Engineer: The target is a DUF4440 domain-containing protein from Sphingobacteriaceae: MEREILKLEEQIVAAILSSDVAVLDHVLHDQLVFVNHLGMTLSKKQDLAPHITGDLKITGLVASDLQLRVFGDTCVVLVTKDIRGSYLNQPFDSKLKFTRIWKSFDGNWKVIAASSVPVG

Our starting nanobody is: EVQLVESGGGLVQPGRSLTLSCAASGFTIEGEAMGWYRQAPGKQRELVAAIEEDTTYYADSVKGRFTISRDNAKNSIYLQMNSLRPEDTALYYCAIFGRVWGYFILPKSGGYWGQGTQVTVSS

Modelled complex:
Amino acid sequence: MEREILKLEEQIVAAILSSDVAVLDHVLHDQLVFVNHLGMTLSKKQDLAPHITGDLKITGLVASDLQLRVFGDTCVVLVTKDIRGSYLNQPFDSKLKFTRIWKSFDGNWKVIAASSVPVG
Amino acid sequence: EVQLVESGGGLVQPGRSLTLSCAASGFTIEGEAMGWYRQAPGKQRELVAAIEEDTTYYADSVKGRFTISRDNAKNSIYLQMNSLRPEDTALYYCAIFGRVWGYFILPKSGGYWGQGTQVTVSS
């Protein structure tokens, strides 16, 4: 169970680095809600859009301080990500702390909620 | 080449209204996160309002007085500023936010900022 979530979290990292929308679409629940650092609530569609358009290019993504809390068919993941890339060809870097909530649907884990805040 | 051109600033009396416009070129604004910043003399830039699709954010200092909107056909965003106060005096910048998992990233050097449009509110 924890090992499976750790593998899924690694697959997310690989998919973000390669803009593999099919993998991201598979692991994100269609009713995903994301709350950003401004308190805006964003949908799965809004979260995938930068990858689909190609406007977002991630060139470095390093995870640290990973913590998991398992509650039966639900898992809370805390992770810090050091992110580098470009958006519309303008470089950026950021360090963000994420909370992700995974839920199992008949053995298929999906992210159902997430939030992010800046660190540093 | 991505460009943002702000317009609509001016000198107005307190209590009056202005509409700021930001025309974008070199990309399509539909589906992007965009917003308005302002910078008063000697102060840091502050986020005033943001929009992504129908989701909006407003700073507490402008909530209820300012409205951000988007016109995809004109590839433009707007800031309707009502009940203007002297503390709203600033250079107003339009911006495109980079975003990663919903987090809005500002470009580090002024690549996705226009030159700004001055708003001066004085009696």

How does it sit?

Analyst: Every structure and binding outcome here is computed rather than measured. With residues numbered sequentially along each chain, CDR3 supplies most of the interface. Its Val100, Trp101 and Tyr103 meet hydrophobic strand residues of the target, including Phe34, Ile83, Phe92 and Leu96. CDR2 covers target Leu38 and Met40, while CDR1 lies against target Tyr87 and Leu88.

Engineer: Would Thr55Val, Phe97Ile and Arg99Ala improve on the start?

Analyst: No, a large predicted setback. Originally, Thr55 touches target Met40, Phe97 grazes target Tyr87, and Arg99 rests on target Pro50. The mutant has no reliable pose, and no single substitution can be blamed.

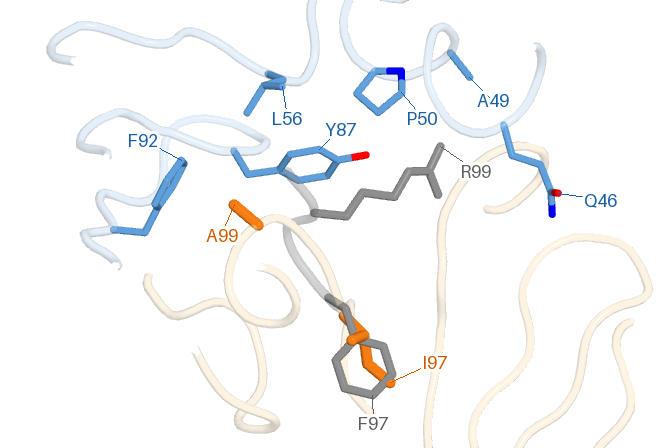
Arg99Ala and Phe97Ile overlaid on the starting pose near target Pro50 and Tyr87, with old side chains gray, new ones orange and target residues blue. These views use one predicted model apiece and draw its polar contacts as dashes; the text follows the consensus of the predictions, so the two can differ.

Engineer: Does a mutant with Ile96Val, Tyr103Trp and Phe104Arg bind more tightly or more loosely?

Analyst: Far more loosely, by prediction, with no dependable placement. Ile96 normally meets target Leu88, while both aromatics touch target His37. Arginine may suit Phe104's other partners, target Leu38 and Met40, poorly, but its effect isn't isolated.

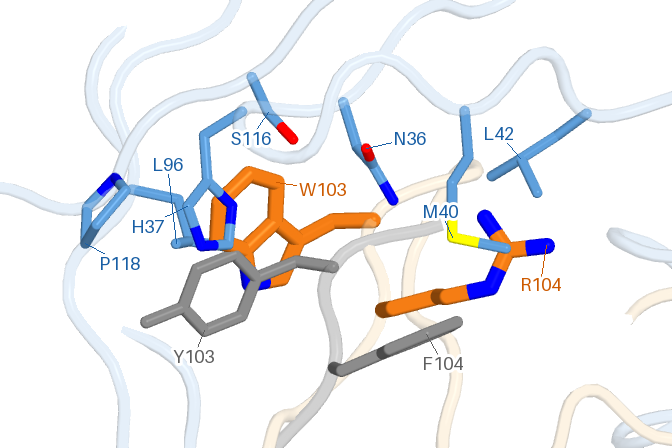
Tyr103Trp and Phe104Arg with target His37, Met40 and Leu96.

Engineer: Is binding more or less avid with Trp101Phe, Gly102Val and Tyr112Arg?

Analyst: Less avid, as modelled. At stake are Trp101's hydrophobic contacts and the hydrogen bonds from Gly102 and Tyr112 to target Asn36 and Leu88. The pose is too uncertain to say which survive.

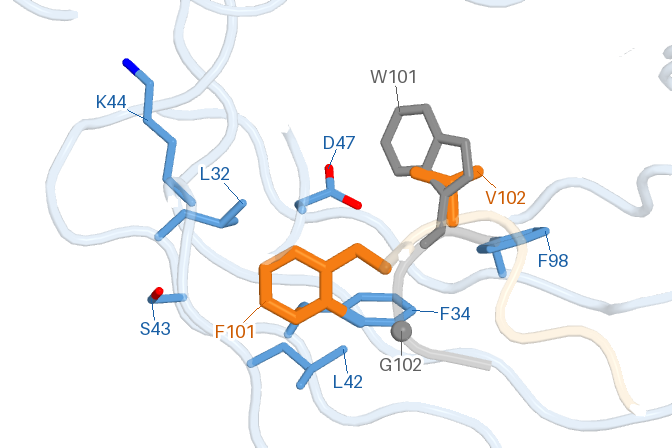
Trp101Phe and Gly102Val with target Phe34, Asp47 and Phe98.

Engineer: Would Arg99Lys with Phe104His be an improvement?

Analyst: No, a large computed setback, without a trustworthy pose. Lysine keeps the charge of the arginine beside target Pro50, while histidine is more polar than the ring covering target Leu38 and Met40. Either could be responsible.

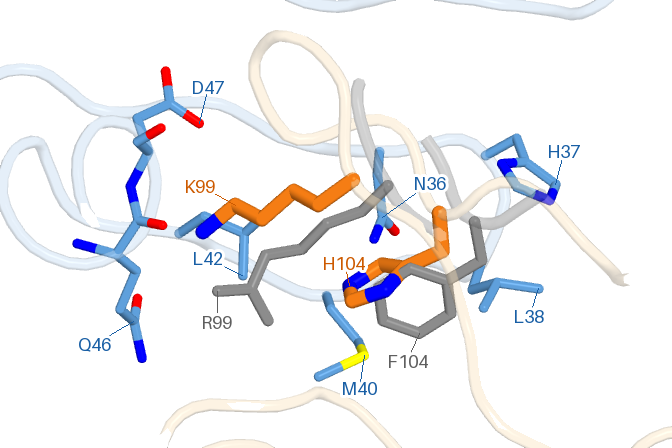
Phe104His and Arg99Lys with target His37, Met40 and Gln46.

Engineer: Does Ile105Phe tighten or loosen binding?

Analyst: It tightens predicted binding, making this the current lead. Isoleucine touches target Phe92; phenylalanine reaches target Tyr87 too, suggesting a broad ring better spans that aromatic pair. Elsewhere, binder Thr55 gains a hydrogen bond to target Gln46, though binder Phe104 leaves target His37.

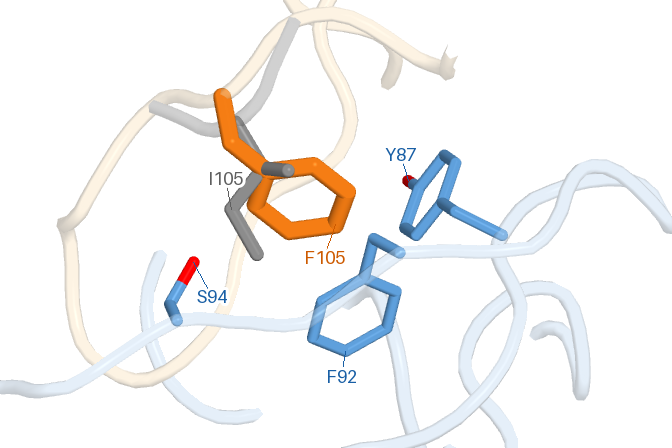
Ile105Phe with target Tyr87, Phe92 and Ser94.

Engineer: With Tyr57Leu and Phe97Ile added, does it bind more or less avidly?

Analyst: Much less avidly in the prediction, which cannot place it confidently. Two rings disappear: Tyr57 from target Leu38 and Met40, and Phe97 from the edge of target Tyr87. Their contributions can't be separated.

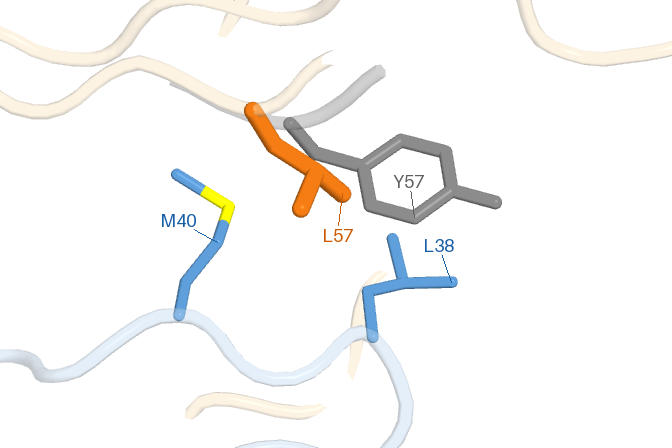
Tyr57Leu with target Leu38 and Met40.

Engineer: Would Trp101Thr, Tyr103Leu and Phe105Val improve the current lead?

Analyst: No, a major setback is predicted, with no settled pose. These three aromatics contact target Phe34, Leu96 and Phe92 respectively, among others. Shrinking them together may remove too much packing.

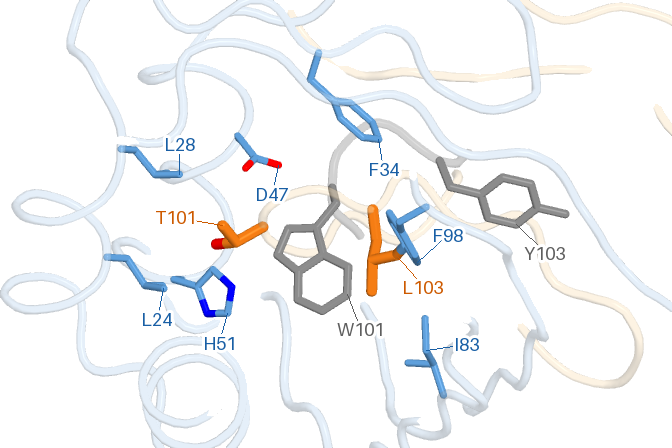
Trp101Thr and Tyr103Leu with target Phe34, Ile83 and Phe98.

Engineer: Is binding tighter or looser with Thr55Val, Tyr57Pro and Gly98Ser?

Analyst: Far looser, as computed, and the placement is unreliable. Valine lacks the hydroxyl available to bond with target Gln46, proline removes the ring on target Leu38 and Met40, and serine adds bulk near target Tyr87. Any could contribute.

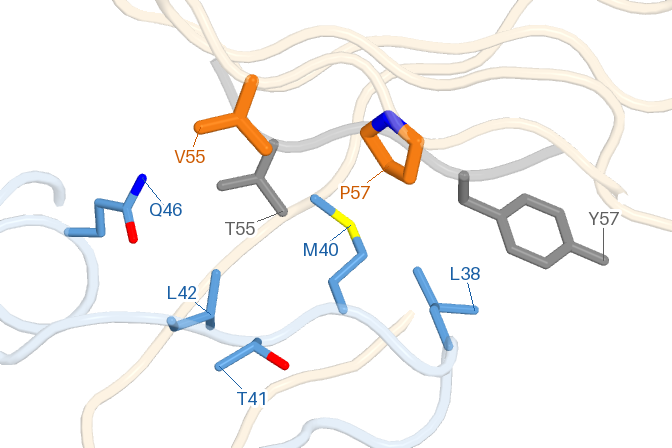
Thr55Val and Tyr57Pro with target Leu38, Met40 and Gln46.

Engineer: Does Gly102Val alone make binding more or less avid?

Analyst: Much less avid, by prediction. Glycine's backbone hydrogen-bonds to target Asn36. A branched side chain may obstruct that close approach, though there is no credible mutant pose to confirm it.

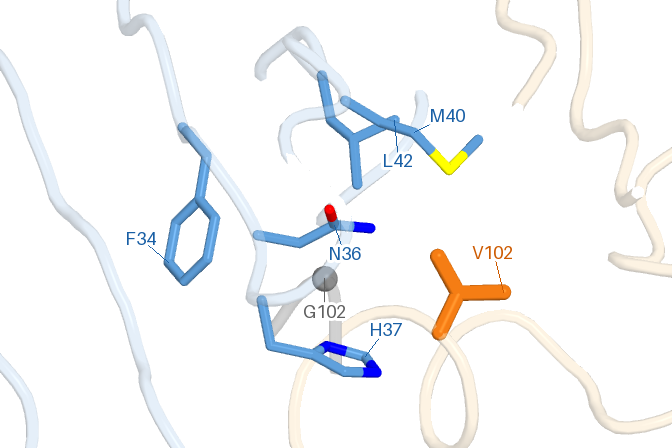
Gly102Val overlaid on the earlier pose near target Phe34 and Asn36.

Engineer: Would Gly98Leu give us a better binder?

Analyst: No, a large modelled setback. Glycine only brushes target Tyr87, yet the mutant finds no convincing pose. Perhaps CDR3 needs glycine's small size or flexibility here to take its shape.

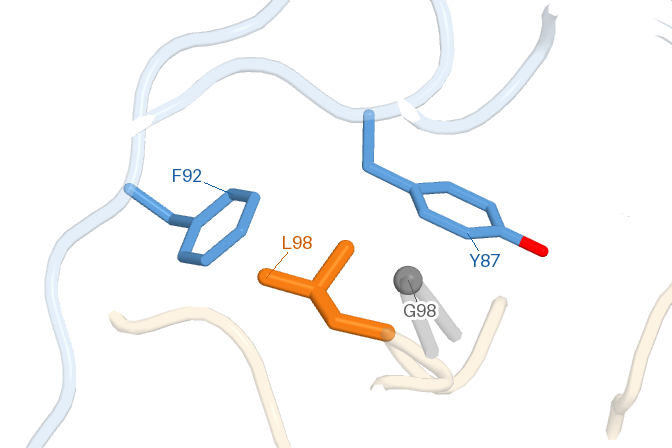
Gly98Leu with target Tyr87 and Phe92.

Engineer: Does the Trp101Gly mutant bind more tightly or more loosely?

Analyst: More tightly, as predicted, and it becomes the current lead. Tryptophan contacts target Ile16, Phe34, Lys81, Ile83 and Phe98. Glycine trades that packing for a backbone hydrogen bond to target Ser116. Removing the side chain may let the loop settle against the strand with less strain.

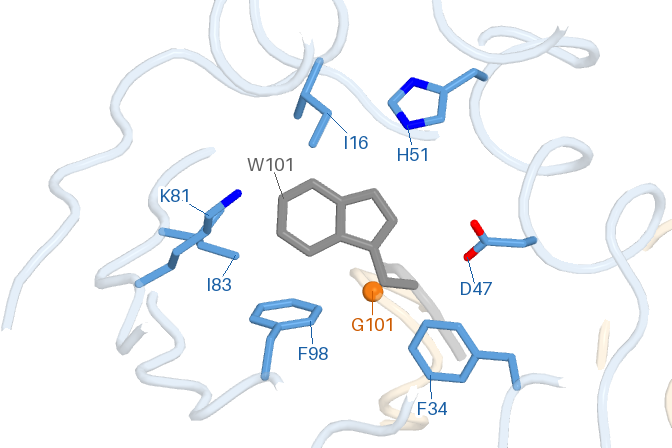
Trp101Gly with target Ile16, Phe34, Ile83 and Phe98.

Engineer: Do Glu52Leu and Ser109Gly make it more or less avid?

Analyst: More avid, as computed, so both carry forward. Leu52 loses glutamate's backbone hydrogen bond to target Gln46 but still lies against it and reaches target Leu42, a plausible hydrophobic match. Binder Glu53 and Arg99 now bond to that glutamine, while Thr55 no longer does. Gly109 retains little of serine's contact with target Gln90. Neither substitution earns sole credit.

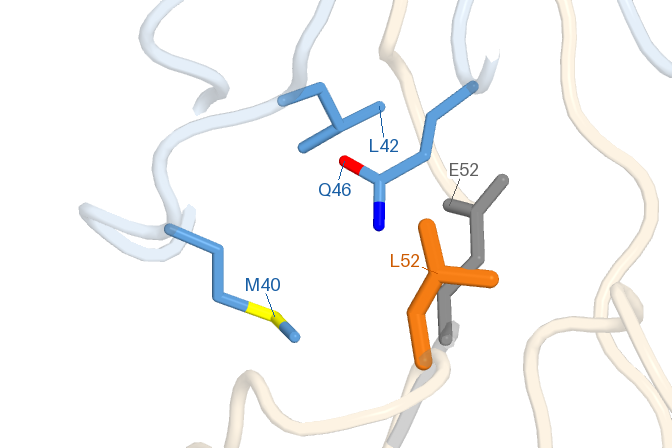
Glu52Leu with target Met40, Leu42 and Gln46.

Engineer: Would Phe104Tyr with Lys108Met improve the current lead?

Analyst: No, a large predicted setback. Tyrosine keeps the ring's contacts with target His37 and Met40. Methionine exchanges lysine's salt bridge to target Asp93 for packing against target Pro91 and Phe92. The lost charge pair or the added hydroxyl could be costly.

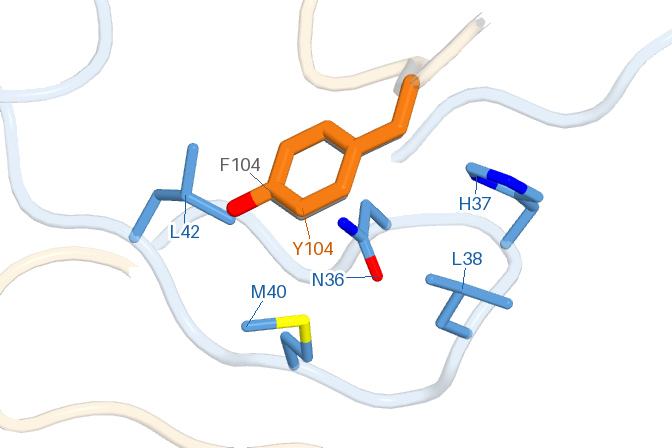
Phe104Tyr with target His37, Leu38 and Met40.

Engineer: Is the Gly102Glu mutant tighter or looser?

Analyst: Looser, as modelled. Glutamate preserves the backbone bond to target Asn36 and adds bonds to target Ser116, but sits near negatively charged target Asp47. Binder Gly101 loses its own bond to that serine, and binder Val100 leaves target Leu56. Given the valine result, crowding seems likely, perhaps with repulsion here too.

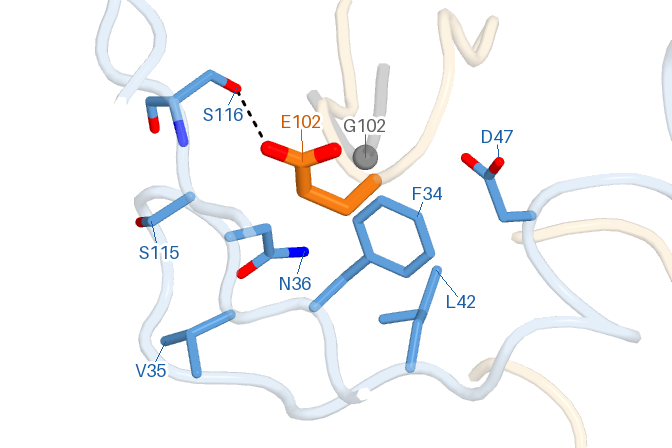
Gly102Glu with target Asn36, Asp47 and Ser116.

Engineer: Is binding more or less avid with Leu52Phe, Thr55Ile and Ile96Val?

Analyst: Less avid, by prediction. Positions 52 and 55 keep their partners, while the shorter Val96 nearly loses target Leu88. Binder Tyr57 leaves target Met40, and binder Gly101 loses its bond to target Ser116. Such losses may outweigh new contacts elsewhere in CDR3.

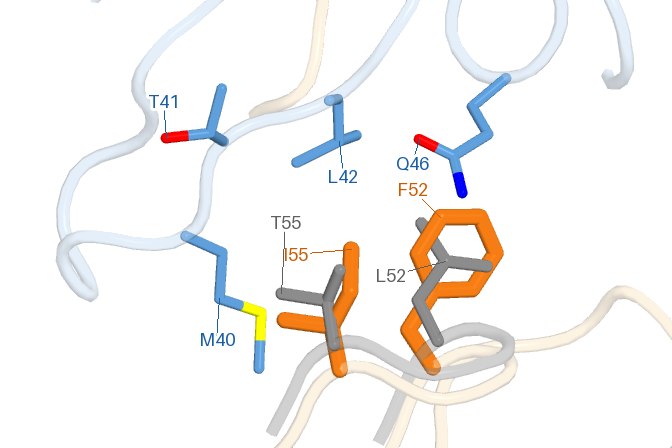
Leu52Phe and Thr55Ile with target Met40, Leu42 and Gln46.

Engineer: Would Glu32His, Pro107Val and Gly110Pro improve our binder?

Analyst: Yes, a predicted improvement, and all three join the current lead. His32 keeps the hydrogen bond to target Tyr87 and nestles against target Asp55, Tyr87 and Leu88, plausibly relieving glutamate's repulsion with the aspartate. Val107 adds target Tyr87 to proline's contact with target Gln90, which Pro110 just grazes. The gain belongs to the set.

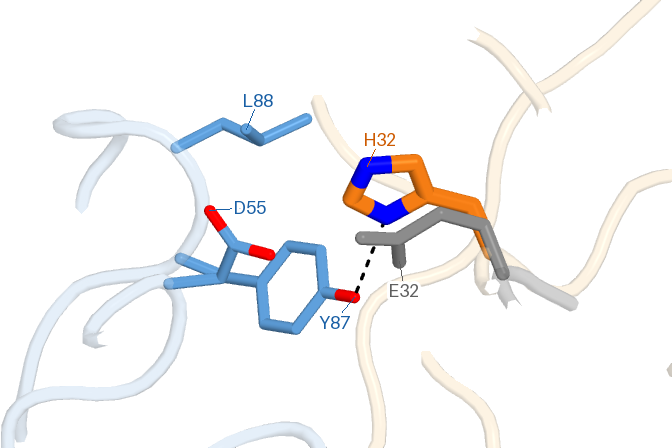
Glu32His with target Asp55, Tyr87 and Leu88.

Engineer: Do Tyr57Phe, Gly98Lys and Pro110Leu tighten or loosen binding?

Analyst: They greatly loosen modelled binding. Phe57 keeps target Leu38 but loses Met40, Leu110 makes no lasting contact, and Lys98 reaches target Tyr87, Pro91 and Phe92. The pose shifts, separating binder Val100 from target Leu56 and binder Gly101 from target Ser116. Bulk at 98 is a reasonable suspect, given Gly98Leu.

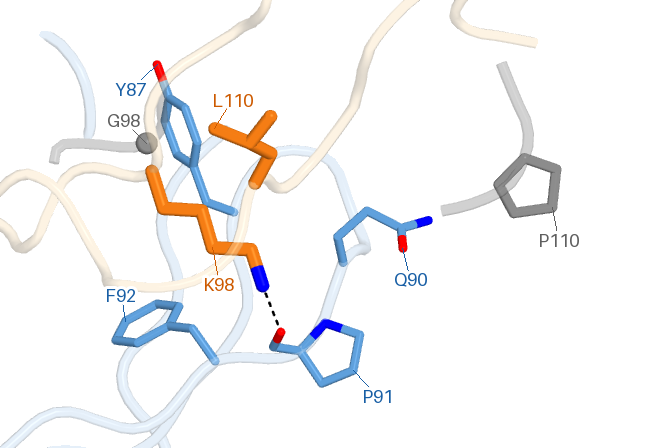
Gly98Lys and Pro110Leu with target Tyr87, Gln90, Pro91 and Phe92.

Engineer: Which design comes out best overall?

Analyst: The one carrying Glu32His, Glu52Leu, Trp101Gly, Ile105Phe, Pro107Val, Ser109Gly and Gly110Pro. It has a confidently modelled interface and is predicted to bind far better than the start: EVQLVESGGGLVQPGRSLTLSCAASGFTIEGHAMGWYRQAPGKQRELVAAILEDTTYYADSVKGRFTISRDNAKNSIYLQMNSLRPEDTALYYCAIFGRVGGYFFLVKGPGYWGQGTQVTVSS

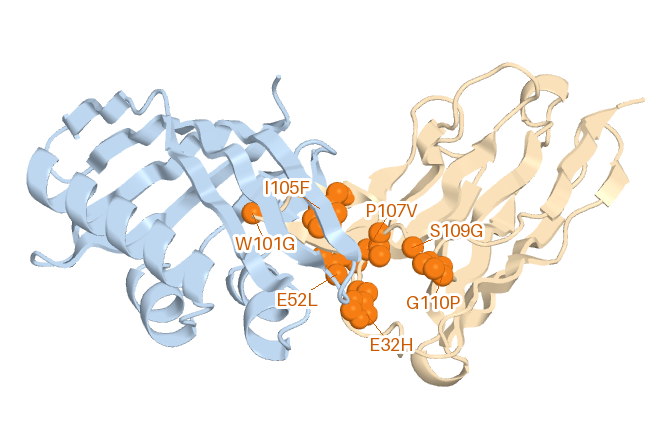
The final complex, with the target pale blue, the binder pale orange and side chains that differ from the start as orange spheres.

Engineer: What does this target want from a binder?

Analyst: The predictions favor a CDR3 that combines glycines with hydrophobic side chains. Single substitutions support glycine at 98, 101 and 102, the latter two bonding through their backbones to target Ser116 and Asn36. They also support phenylalanine at 105, against target Tyr87 and Phe92. Around these, Val100 meets target Leu56, Ile83 and Phe92, Tyr103 meets target Leu96 and Pro118, and Phe104 shares target Leu38 and Met40 with CDR2's Tyr57.

Less directly, grouped substitutions favor leucine at 52 beside target Leu42, histidine over an acid at 32 beside target Asp55, and valine at 107 against target Tyr87. The predictions argue against side chains at 98 or 102, and suggest caution with polar replacements for binder Phe104 or changes to Tyr57. Extra contacts appear to help only if the loop still fits.